# Mutations in a minibinder against 6-phosphogluconolactonase

The target is 6-phosphogluconolactonase from Bacteroidota.

Target sequence: MKITIGDTVEETLENTARYFVDTAVRNIDKKGSFSVALSGGSSPKKVYEILASKYAMALDWKKVHFFFGDERYVPQDHADSNYLMAKKTLFTPLAIHPSQVYAVDTSLEPAAAAAAYTQTIEKFFNGEKSALI

Starting binder sequence: MSEIITLEELKEKVRELEEEGYDVIVVYGDEDGSPPRVGIIFDEDDEDVLFFEVYPVETKKGISFYLVILSRR

This is the structural model for those sequences.
């Protein structure tokens, strides 16, 4: 498992987008899917915009599964929601189906939301290796 | 259920795990002035995840959730 590092402005954003695409293509070719836990902020937003425009045709986006590596405890339609930012800049432009997106249930109390999200991720990775729970 | 912790407590926990020899993966986003990041990419060429958990974290701007992943390498 690797973290993509963005160190500088425009060159780093483009290099990050290409690394995302190259890694996604390789994983889709080898195992039929690619998973990523997204982050929020102004730099990720710019990378998502590059992915959704320049790289819209560069990979089979139907085979990508999206999680969140960090999220704010606000409603999913709130301006500070990382889910909403990703939806507007990445999911909607690429026609990502809701079944491909695994968002934090921010309607729960914080501890319950965190536990439920841990279980969502566990079920996804266990389901990929087994048909049984 | 995970108990709500502070951002400093989370970072301390990460450092302790790293000192114990684990590779710890977490993305703090923009709140601590870290360099910009996209997120965590799950690459099939990497070793298997040893452990992960989502933590509710109290920050200066309110509660946020962080995914913490332990892996080898």
């Amino acid at each position: 498992m690797k973290i993509t590092i963005g160190d500088t402005v425009e060159e780093t954003l483009e290099n990050t987008a290409r690394y995302f695409v190259d890694t996604a293509v390789r994983n889709i070719d080898k195992k039929g899917s690619f998973s990523v836990a997204l982050s929020g902020g102004s730099s990720p937003k710019k990378v998502y915009e590059i992915l959704a425009s320049k790289y819209a045709m560069a990979l089979d986006w139907k085979k990508v599964h999206f999680f969140f590596g960090d999220e704010r405890y606000v409603p999913q339609d709130h301006a500070d929601s990382n889910y909403l930012m990703a939806k507007k800049t990445l999911f909607t432009p690429l026609a990502i189906h809701p079944s491909q997106v695994y968002a934090v249930d921010t309607s729960l109390e914080p501890a319950a939301a965190a536990a439920a999200y841990t279980q969502t991720i566990e079920k996804f990775f266990n389901g990929e290796k087994s048909a049984l729970i | 259920m995970s108990e709500i912790i502070t951002l400093e407590e989370l970072k301390e926990k990460v450092r302790e795990l790293e000192e114990e020899g684990y590779d710890v993966i977490v993305v703090y986003g923009d709140e601590d002035g870290s360099p910009p990041r996209v997120g965590i990419i799950f690459d099939e060429d990497d070793e298997d995840v040893l452990f992960f958990e989502v933590y509710p974290v109290e920050t200066k701007k309110g509660i946020s959730f962080y995914l913490v992943i332990l892996s080898r390498r």

All structures, and every gain, loss or preservation of binding, are computed rather than measured.

## Round 1

The binder receives E47R, E53D and P56E. Its Glu47 has no lasting contact, Glu53 grazes target Thr118, and Pro56 in strand 3 rests on target Pro110 and Ala114. For predicted binding, the set is highly detrimental, and the starting sequence remains the working design. No reliable complex emerges. A charge at 56 may suit that nonpolar patch poorly, although no mutation is tested alone.

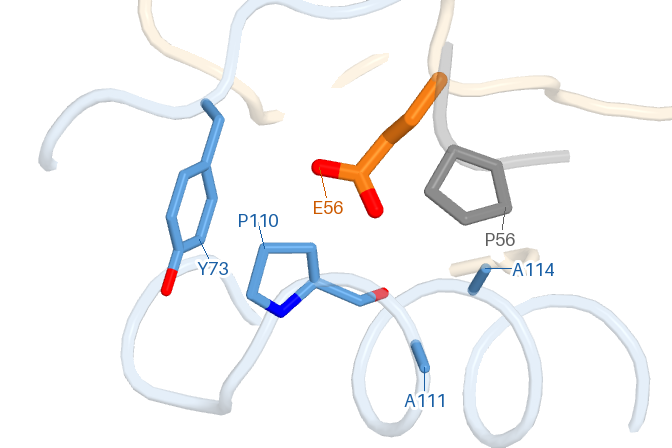
P56E near target Pro110 and Ala114, with the old side chain gray, the new one orange and target residues blue. Only one of the repeated predictions is pictured each time, with dashes for its possible hydrogen bonds; the description keeps to bonds found in a majority of the models.

## Round 2

E53D is combined with V54I and F65E. Binder Val54 lies against target Ala114, Tyr117 and Thr118, while Phe65 in strand 4 covers a target patch including Tyr73, Val104, Pro110 and Ala114. Relative to the working design, the modelled interaction is far weaker, and the mutations are dropped. The binder cannot be placed with confidence, plausibly because burying a carboxylate at 65 is costly.

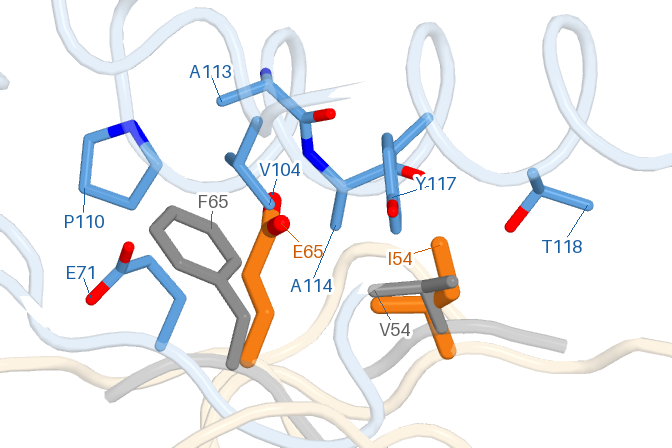
F65E and V54I beside target Val104, Pro110, Ala114 and Tyr117.

## Round 3

This round tests R37Q, F42D and I63Y. Binder Arg37 skims the target, Phe42 in strand 2 pairs with target Ser35 and contacts Phe125, and binder Ile63 pairs with target Tyr73. The set is best regarded as neutral for predicted binding and is not kept. Asp42 loses its backbone pairing but forms a possibly compensating salt bridge with target Lys31. Tyr63 preserves the isoleucine's contacts.

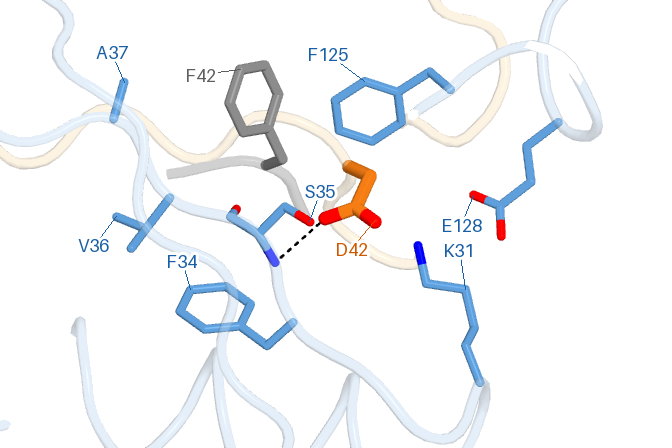
F42D among target Lys31, Ser35, Phe125 and Glu128.

## Round 4

S64P, L67N and I69L all fall in binder strand 4. Ser64 makes only glancing contact, Leu67 pairs with target Gly69 and leans on target Ile121, and Ile69 meets target Met1. With these mutations, predicted affinity falls sharply, and they are discarded. No dependable binding mode is found. Proline lacks an amide hydrogen and may distort the strand, while asparagine puts a polar group at a hydrophobic contact.

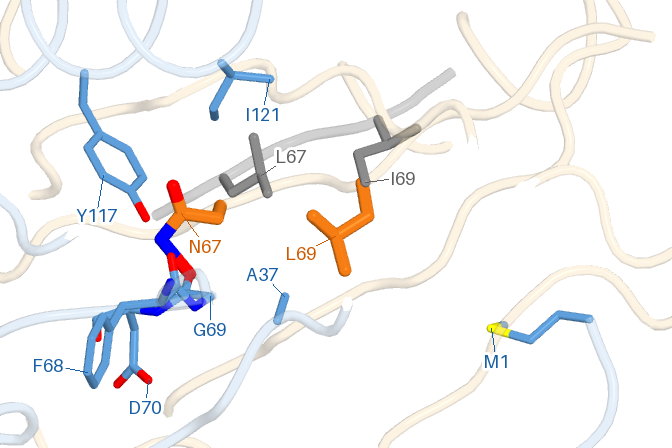
L67N and I69L near target Met1, Gly69 and Ile121.

## Round 5

I40V and F65V shorten two binder side chains. Ile40 touches target Met1 and pairs with target Ala37, and Phe65 covers the patch around target Val104. As far as computed binding goes, the pair is neutral and is not adopted. Both valines keep their backbone hydrogen bonds. Val40 loses target Met1, but Val65 still reaches target Val104 and Ala114, suggesting that a smaller nonpolar residue can suffice.

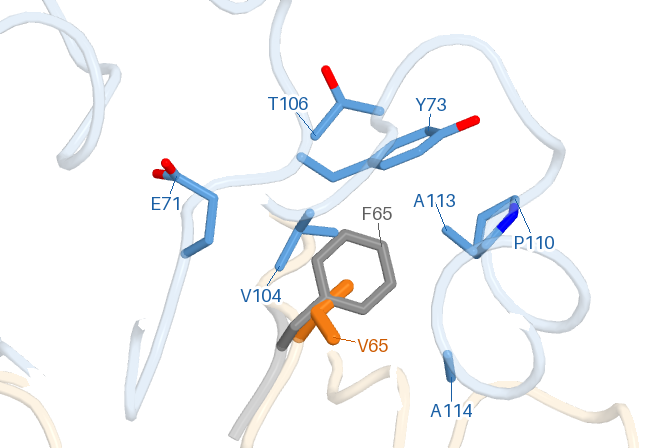
F65V against target Tyr73, Val104, Pro110 and Ala114.

## Round 6

The mutations are D43S, P56W and F65H. Binder Asp43 forms a salt bridge with target Arg26, while Pro56 and Phe65 share target Pro110 and Ala114. Compared with the working design, the predicted interaction is much weaker, and the set is dropped. The modelled placement is unreliable. A lost charge pair, crowding at 56 or polarity at 65 could each contribute.

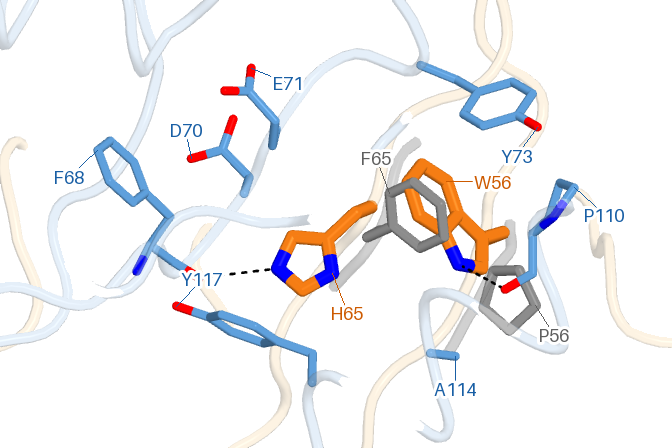
F65H and P56W near target Tyr73, Pro110, Ala114 and Tyr117.

## Round 7

E31D alters a binder loop residue with no stable contact, and G39F replaces a strand 2 glycine that only brushes the target. The pair amounts to an upgrade in predicted binding and enters the working design. Phe39 settles against target Thr16, Tyr19, Phe20 and Val36, while Asp31 still has no partner. The ring probably fills hydrophobic space that glycine leaves empty, though the two mutations are not separated here.

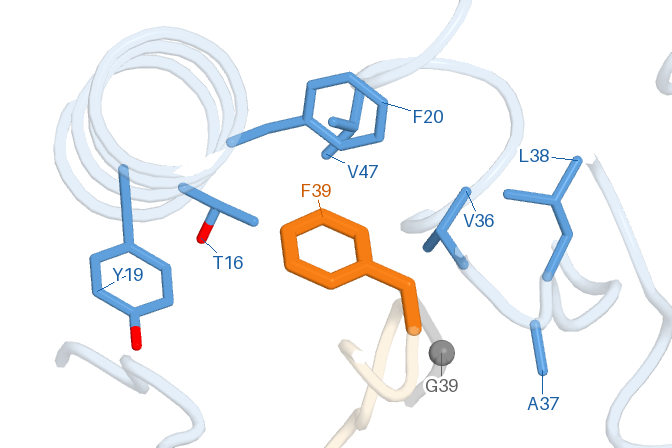
G39F among target Thr16, Tyr19, Phe20 and Val36.

## Round 8

Next come S2N, I25V and V27N. Binder Ser2 grazes target Ala111, Ile25 now has no persistent contact, and Val27 lightly meets target Ser39, Gly69 and Asp70. Through these mutations the binder's computed affinity rises, and all three are carried forward. Asn27 hydrogen-bonds to target Ser39, and binder Met1 gains contact with target Ala111. An amide may suit the polar surroundings of 27, but its share of the gain is unknown.

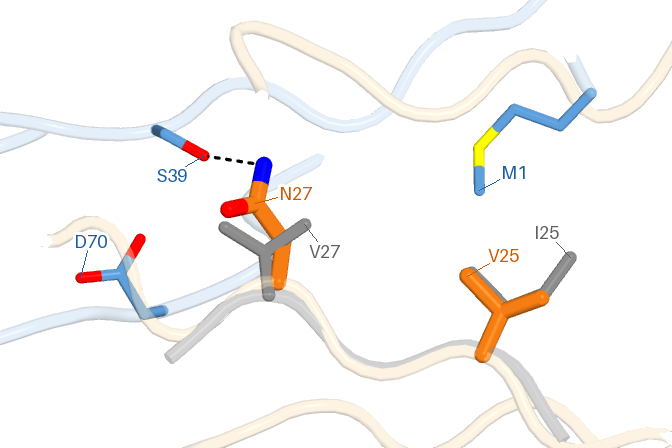
V27N and I25V with target Met1, Ser39 and Asp70.

## Round 9

E44D and D45Y modify an acidic binder loop, where Glu44 has a backbone hydrogen bond to target Lys31 and Asp45 a salt bridge to target Lys30. In terms of predicted binding, the pair is neutral and is not retained. Both positions lose their contacts, but binder Asp43 picks up target Lys31, so neighboring acids may substitute for one another.

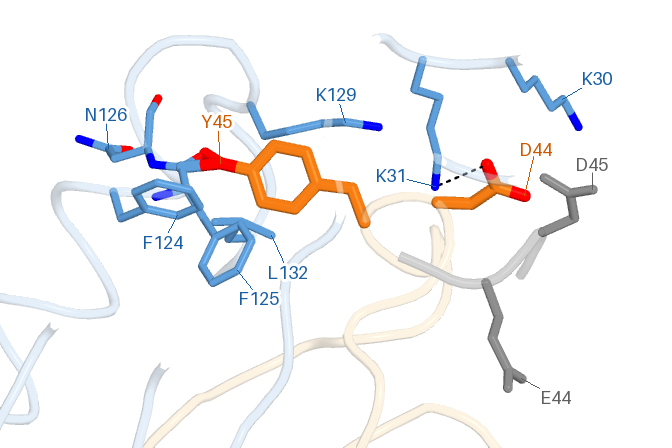
E44D and D45Y with target Lys30 and Lys31.

## Round 10

F52W and P56F enlarge two residues in binder strand 3. Phe52 lies on target Ile121 and Phe125, and Pro56 on target Pro110 and Ala114. Relative to the working design, the computed interaction is far weaker, and both are discarded. Trp52 keeps the same partners, whereas Phe56 trades target Ala114 for Ala111, and binder Met1 and Ile4 lose their nearby contacts. Bulk at 56 may displace the binder's N-terminus, though Trp52 could also contribute.

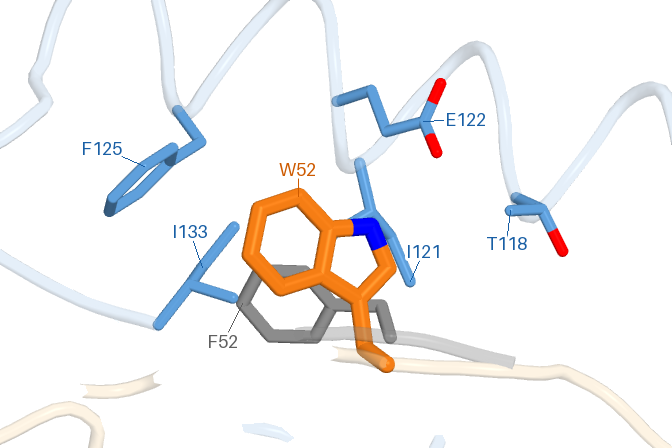
F52W beside target Ile121, Glu122 and Phe125.

## Round 11

D31E restores the binder's original glutamate at a noncontacting position, and S64N replaces a serine that skims target Glu71, Arg72 and Tyr73. The pair counts as neutral for modelled binding and is not kept. Neither new residue engages the target firmly. Tolerance of the reversion suggests that G39F supplies the gain in round 7.

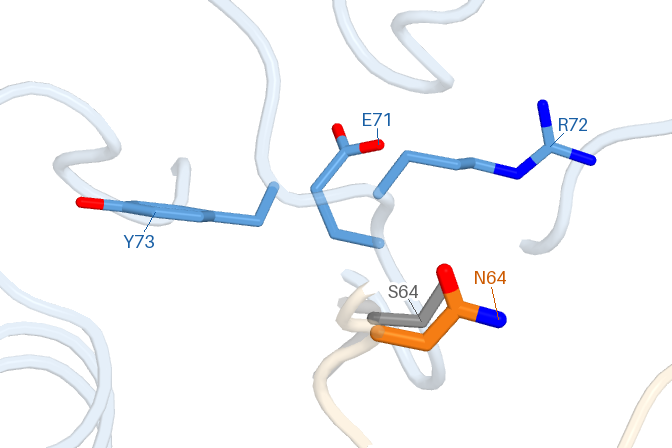
S64N alongside target Glu71, Arg72 and Tyr73.

## Round 12

P36F changes a binder loop residue that currently lacks a steady partner, and F52Y adds a hydroxyl to the ring facing target Ile121 and Phe125. Predicted affinity holds steady, and the working design is unchanged. Tyr52 retains both partners, and Phe36 reaches target Ser43 and Pro44. Added contact apparently does not guarantee a gain.

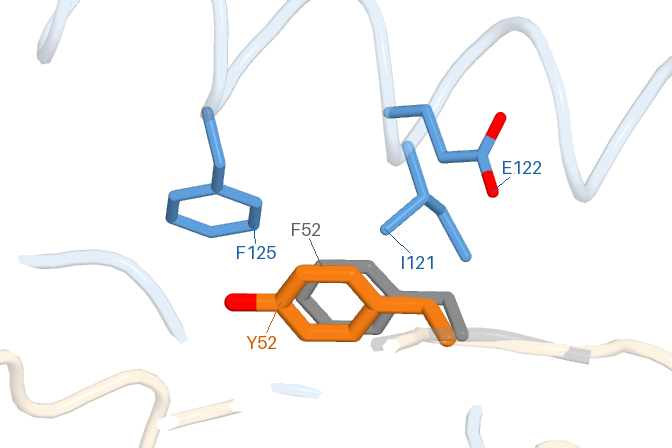
F52Y against target Ile121, Glu122 and Phe125.

## Round 13

This round introduces I41V and Y66H. Binder Ile41 contacts target Tyr19, Thr23 and Phe34, and binder Tyr66 rests on target Asp70. For computed binding, the mutations are neutral and are not adopted. Val41 gives up only target Tyr19, and His66 keeps the tyrosine's partner, so enough packing probably survives.

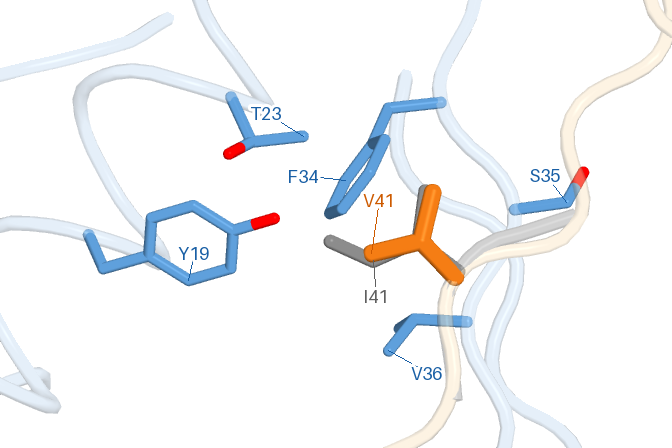
I41V near target Tyr19, Thr23 and Phe34.

## Round 14

R37K and V49D affect binder loops. Arg37 grazes target Ser39, and Val49 now has no lasting contact. Against the working design, the pair makes the predicted interaction stronger and is carried forward. Lys37 contacts target Ile3 and makes a backbone hydrogen bond to target Ser39, while Asp49 has no partner.

Binder Asp43, Glu44 and Leu50 gain polar contacts with target Arg26, Asn27 and Asn126, respectively, although binder Asn27 loses its hydrogen bond. A better-seated loop around these acidic residues may explain the gain.

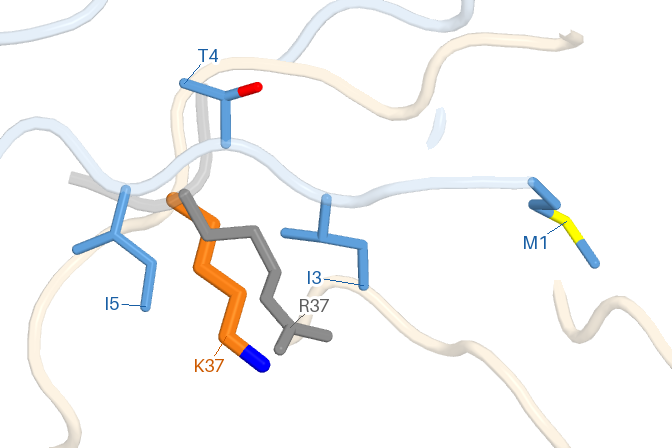
R37K beside target Ile3, Thr4 and Ile5.

## Round 15

K37R reverses the mutation beside target Ile3, and E44D shortens a binder residue that now forms a salt bridge with target Arg26. Together they represent a neutral change in predicted binding and are not kept. Arg37 moves to target Ile5, and Asp44 pairs with target Lys30. Lysine thus seems dispensable at 37, hinting that V49D contributes indirectly in round 14.

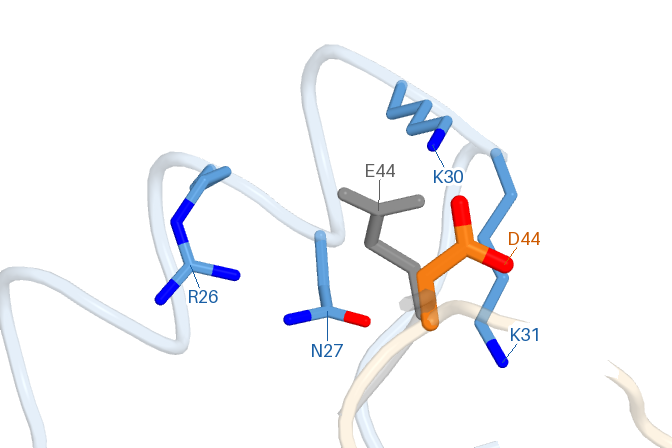
E44D among target Arg26, Asn27, Lys30 and Lys31.

## Round 16

The binder receives D46N and L67W. Its Asp46 brushes target Met1, and its Leu67 sits against target Gly69 and Ile121. With this pair, modelled affinity falls steeply, and neither is retained. Trp67 keeps its backbone pairing and adds target Ala37, Phe67 and Phe125, but binder Lys37 and Val38 lose hydrogen bonds to target Ser39. The large ring may unsettle the fit elsewhere, although an effect of D46N cannot be excluded.

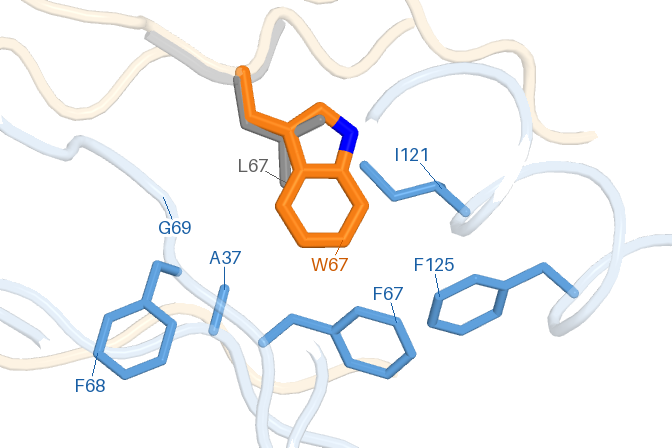
L67W among target Ala37, Phe67, Gly69, Ile121 and Phe125.

## Round 17

D46N, near target Met1, is now paired with L67K, at the leucine facing target Gly69 and Ile121. As far as predicted binding goes, the combination is strongly detrimental and is dropped. No trustworthy complex results. Lysine would put a charge in a hydrophobic site, but the shared D46N leaves the cause uncertain.

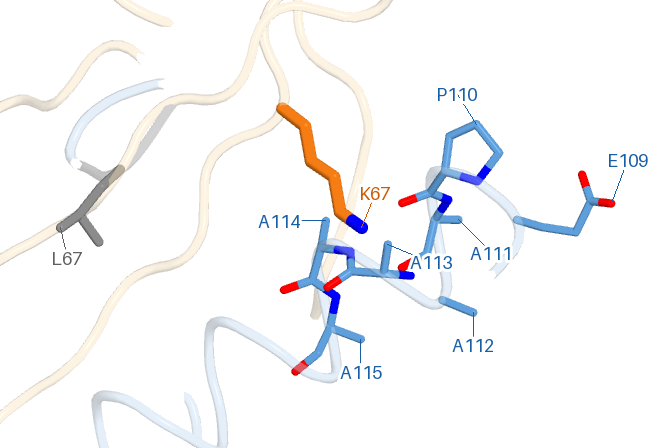
L67K, shown with target residues Glu109 through Ala115.

## Round 18

The mutations are I40V, F52L and V54P. Binder Ile40 touches target Met1 and Ile3, while Phe52 and Val54 line the target helix from Ala114 to Phe125. Relative to the working design, the expected interaction is weaker, and the set is not kept. Val40 retains only its backbone pairing, Leu52 loses target Glu122, and Pro54 loses the backbone hydrogen bond to target Thr118. Because I40V is tolerated in round 5, the strand 3 mutations are the likelier cause.

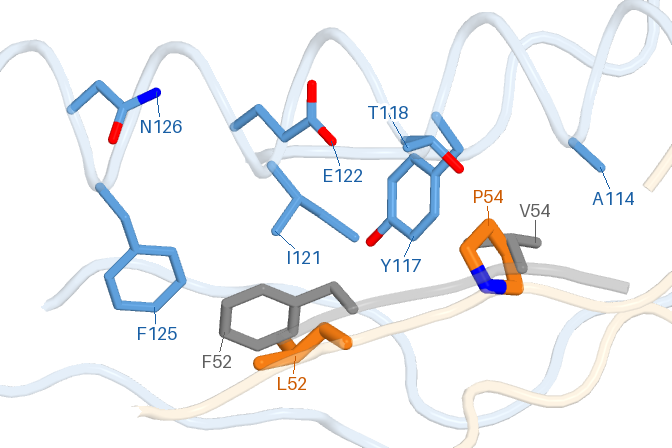
F52L and V54P along target Ala114, Thr118, Ile121, Glu122 and Phe125.

## Round 19

S64V and F65R alter binder strand 4. Ser64 skims target Glu71 through Tyr73, and Phe65 covers the patch around target Val104. The pair is a large downgrade in predicted binding and is discarded. Arg65 hydrogen-bonds to the backbone of target Arg72 but loses target Pro110 and Ala114. As with glutamate and histidine, a polar side chain appears a poor match here, though none is tested alone.

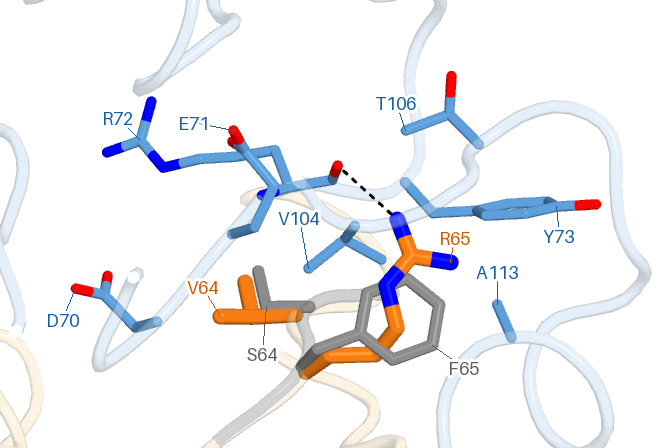
F65R and S64V near target Glu71, Arg72, Tyr73 and Val104.

## The final design

The best design comes from round 14 and carries S2N, I25V, V27N, E31D, R37K, G39F and V49D. It is predicted to bind far better than the starting sequence, with a confidently modelled interface.

Final binder sequence: MNEIITLEELKEKVRELEEEGYDVVVNYGDDDGSPPKVFIIFDEDDEDDLFFEVYPVETKKGISFYLVILSRR

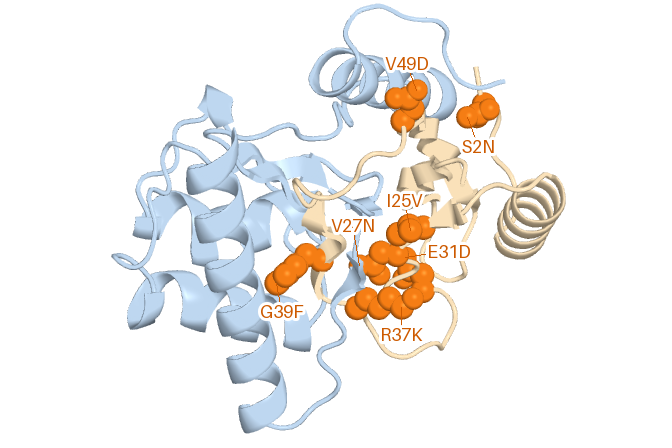
The final complex, with the target pale blue, the binder pale orange and side chains that differ from the start as orange spheres.

## What the predictions favor

The predictions favor a binder that pairs its strands with the target backbone and covers the adjacent hydrophobic surfaces. Binder residues 38 to 42 pair with target Lys2, Thr4, Ser35, Ala37 and Ser39, while binder residues 63, 65 and 67 pair with target Tyr73, Glu71 and Gly69.

The best-supported addition is phenylalanine at binder position 39, facing target Thr16, Phe20 and Val36. Elsewhere on the binder, the models favor a nonpolar residue at 65 (phenylalanine or valine), leucine at 67, phenylalanine or tyrosine at 52, valine at 54 and compact proline at 56. An acidic loop at 43 to 45 complements target Arg26, Lys30 and Lys31, with latitude in the exact pairing. Binder positions 36, 37, 40, 41, 42, 63 and 66 each tolerate some substitution.

The predictions argue against polar or charged residues at 65 and 67, bulky rings at 56 and 67, a charge at 56, and new prolines at 54 or 64. Each of these cautions is inferred from mutations tested in combination.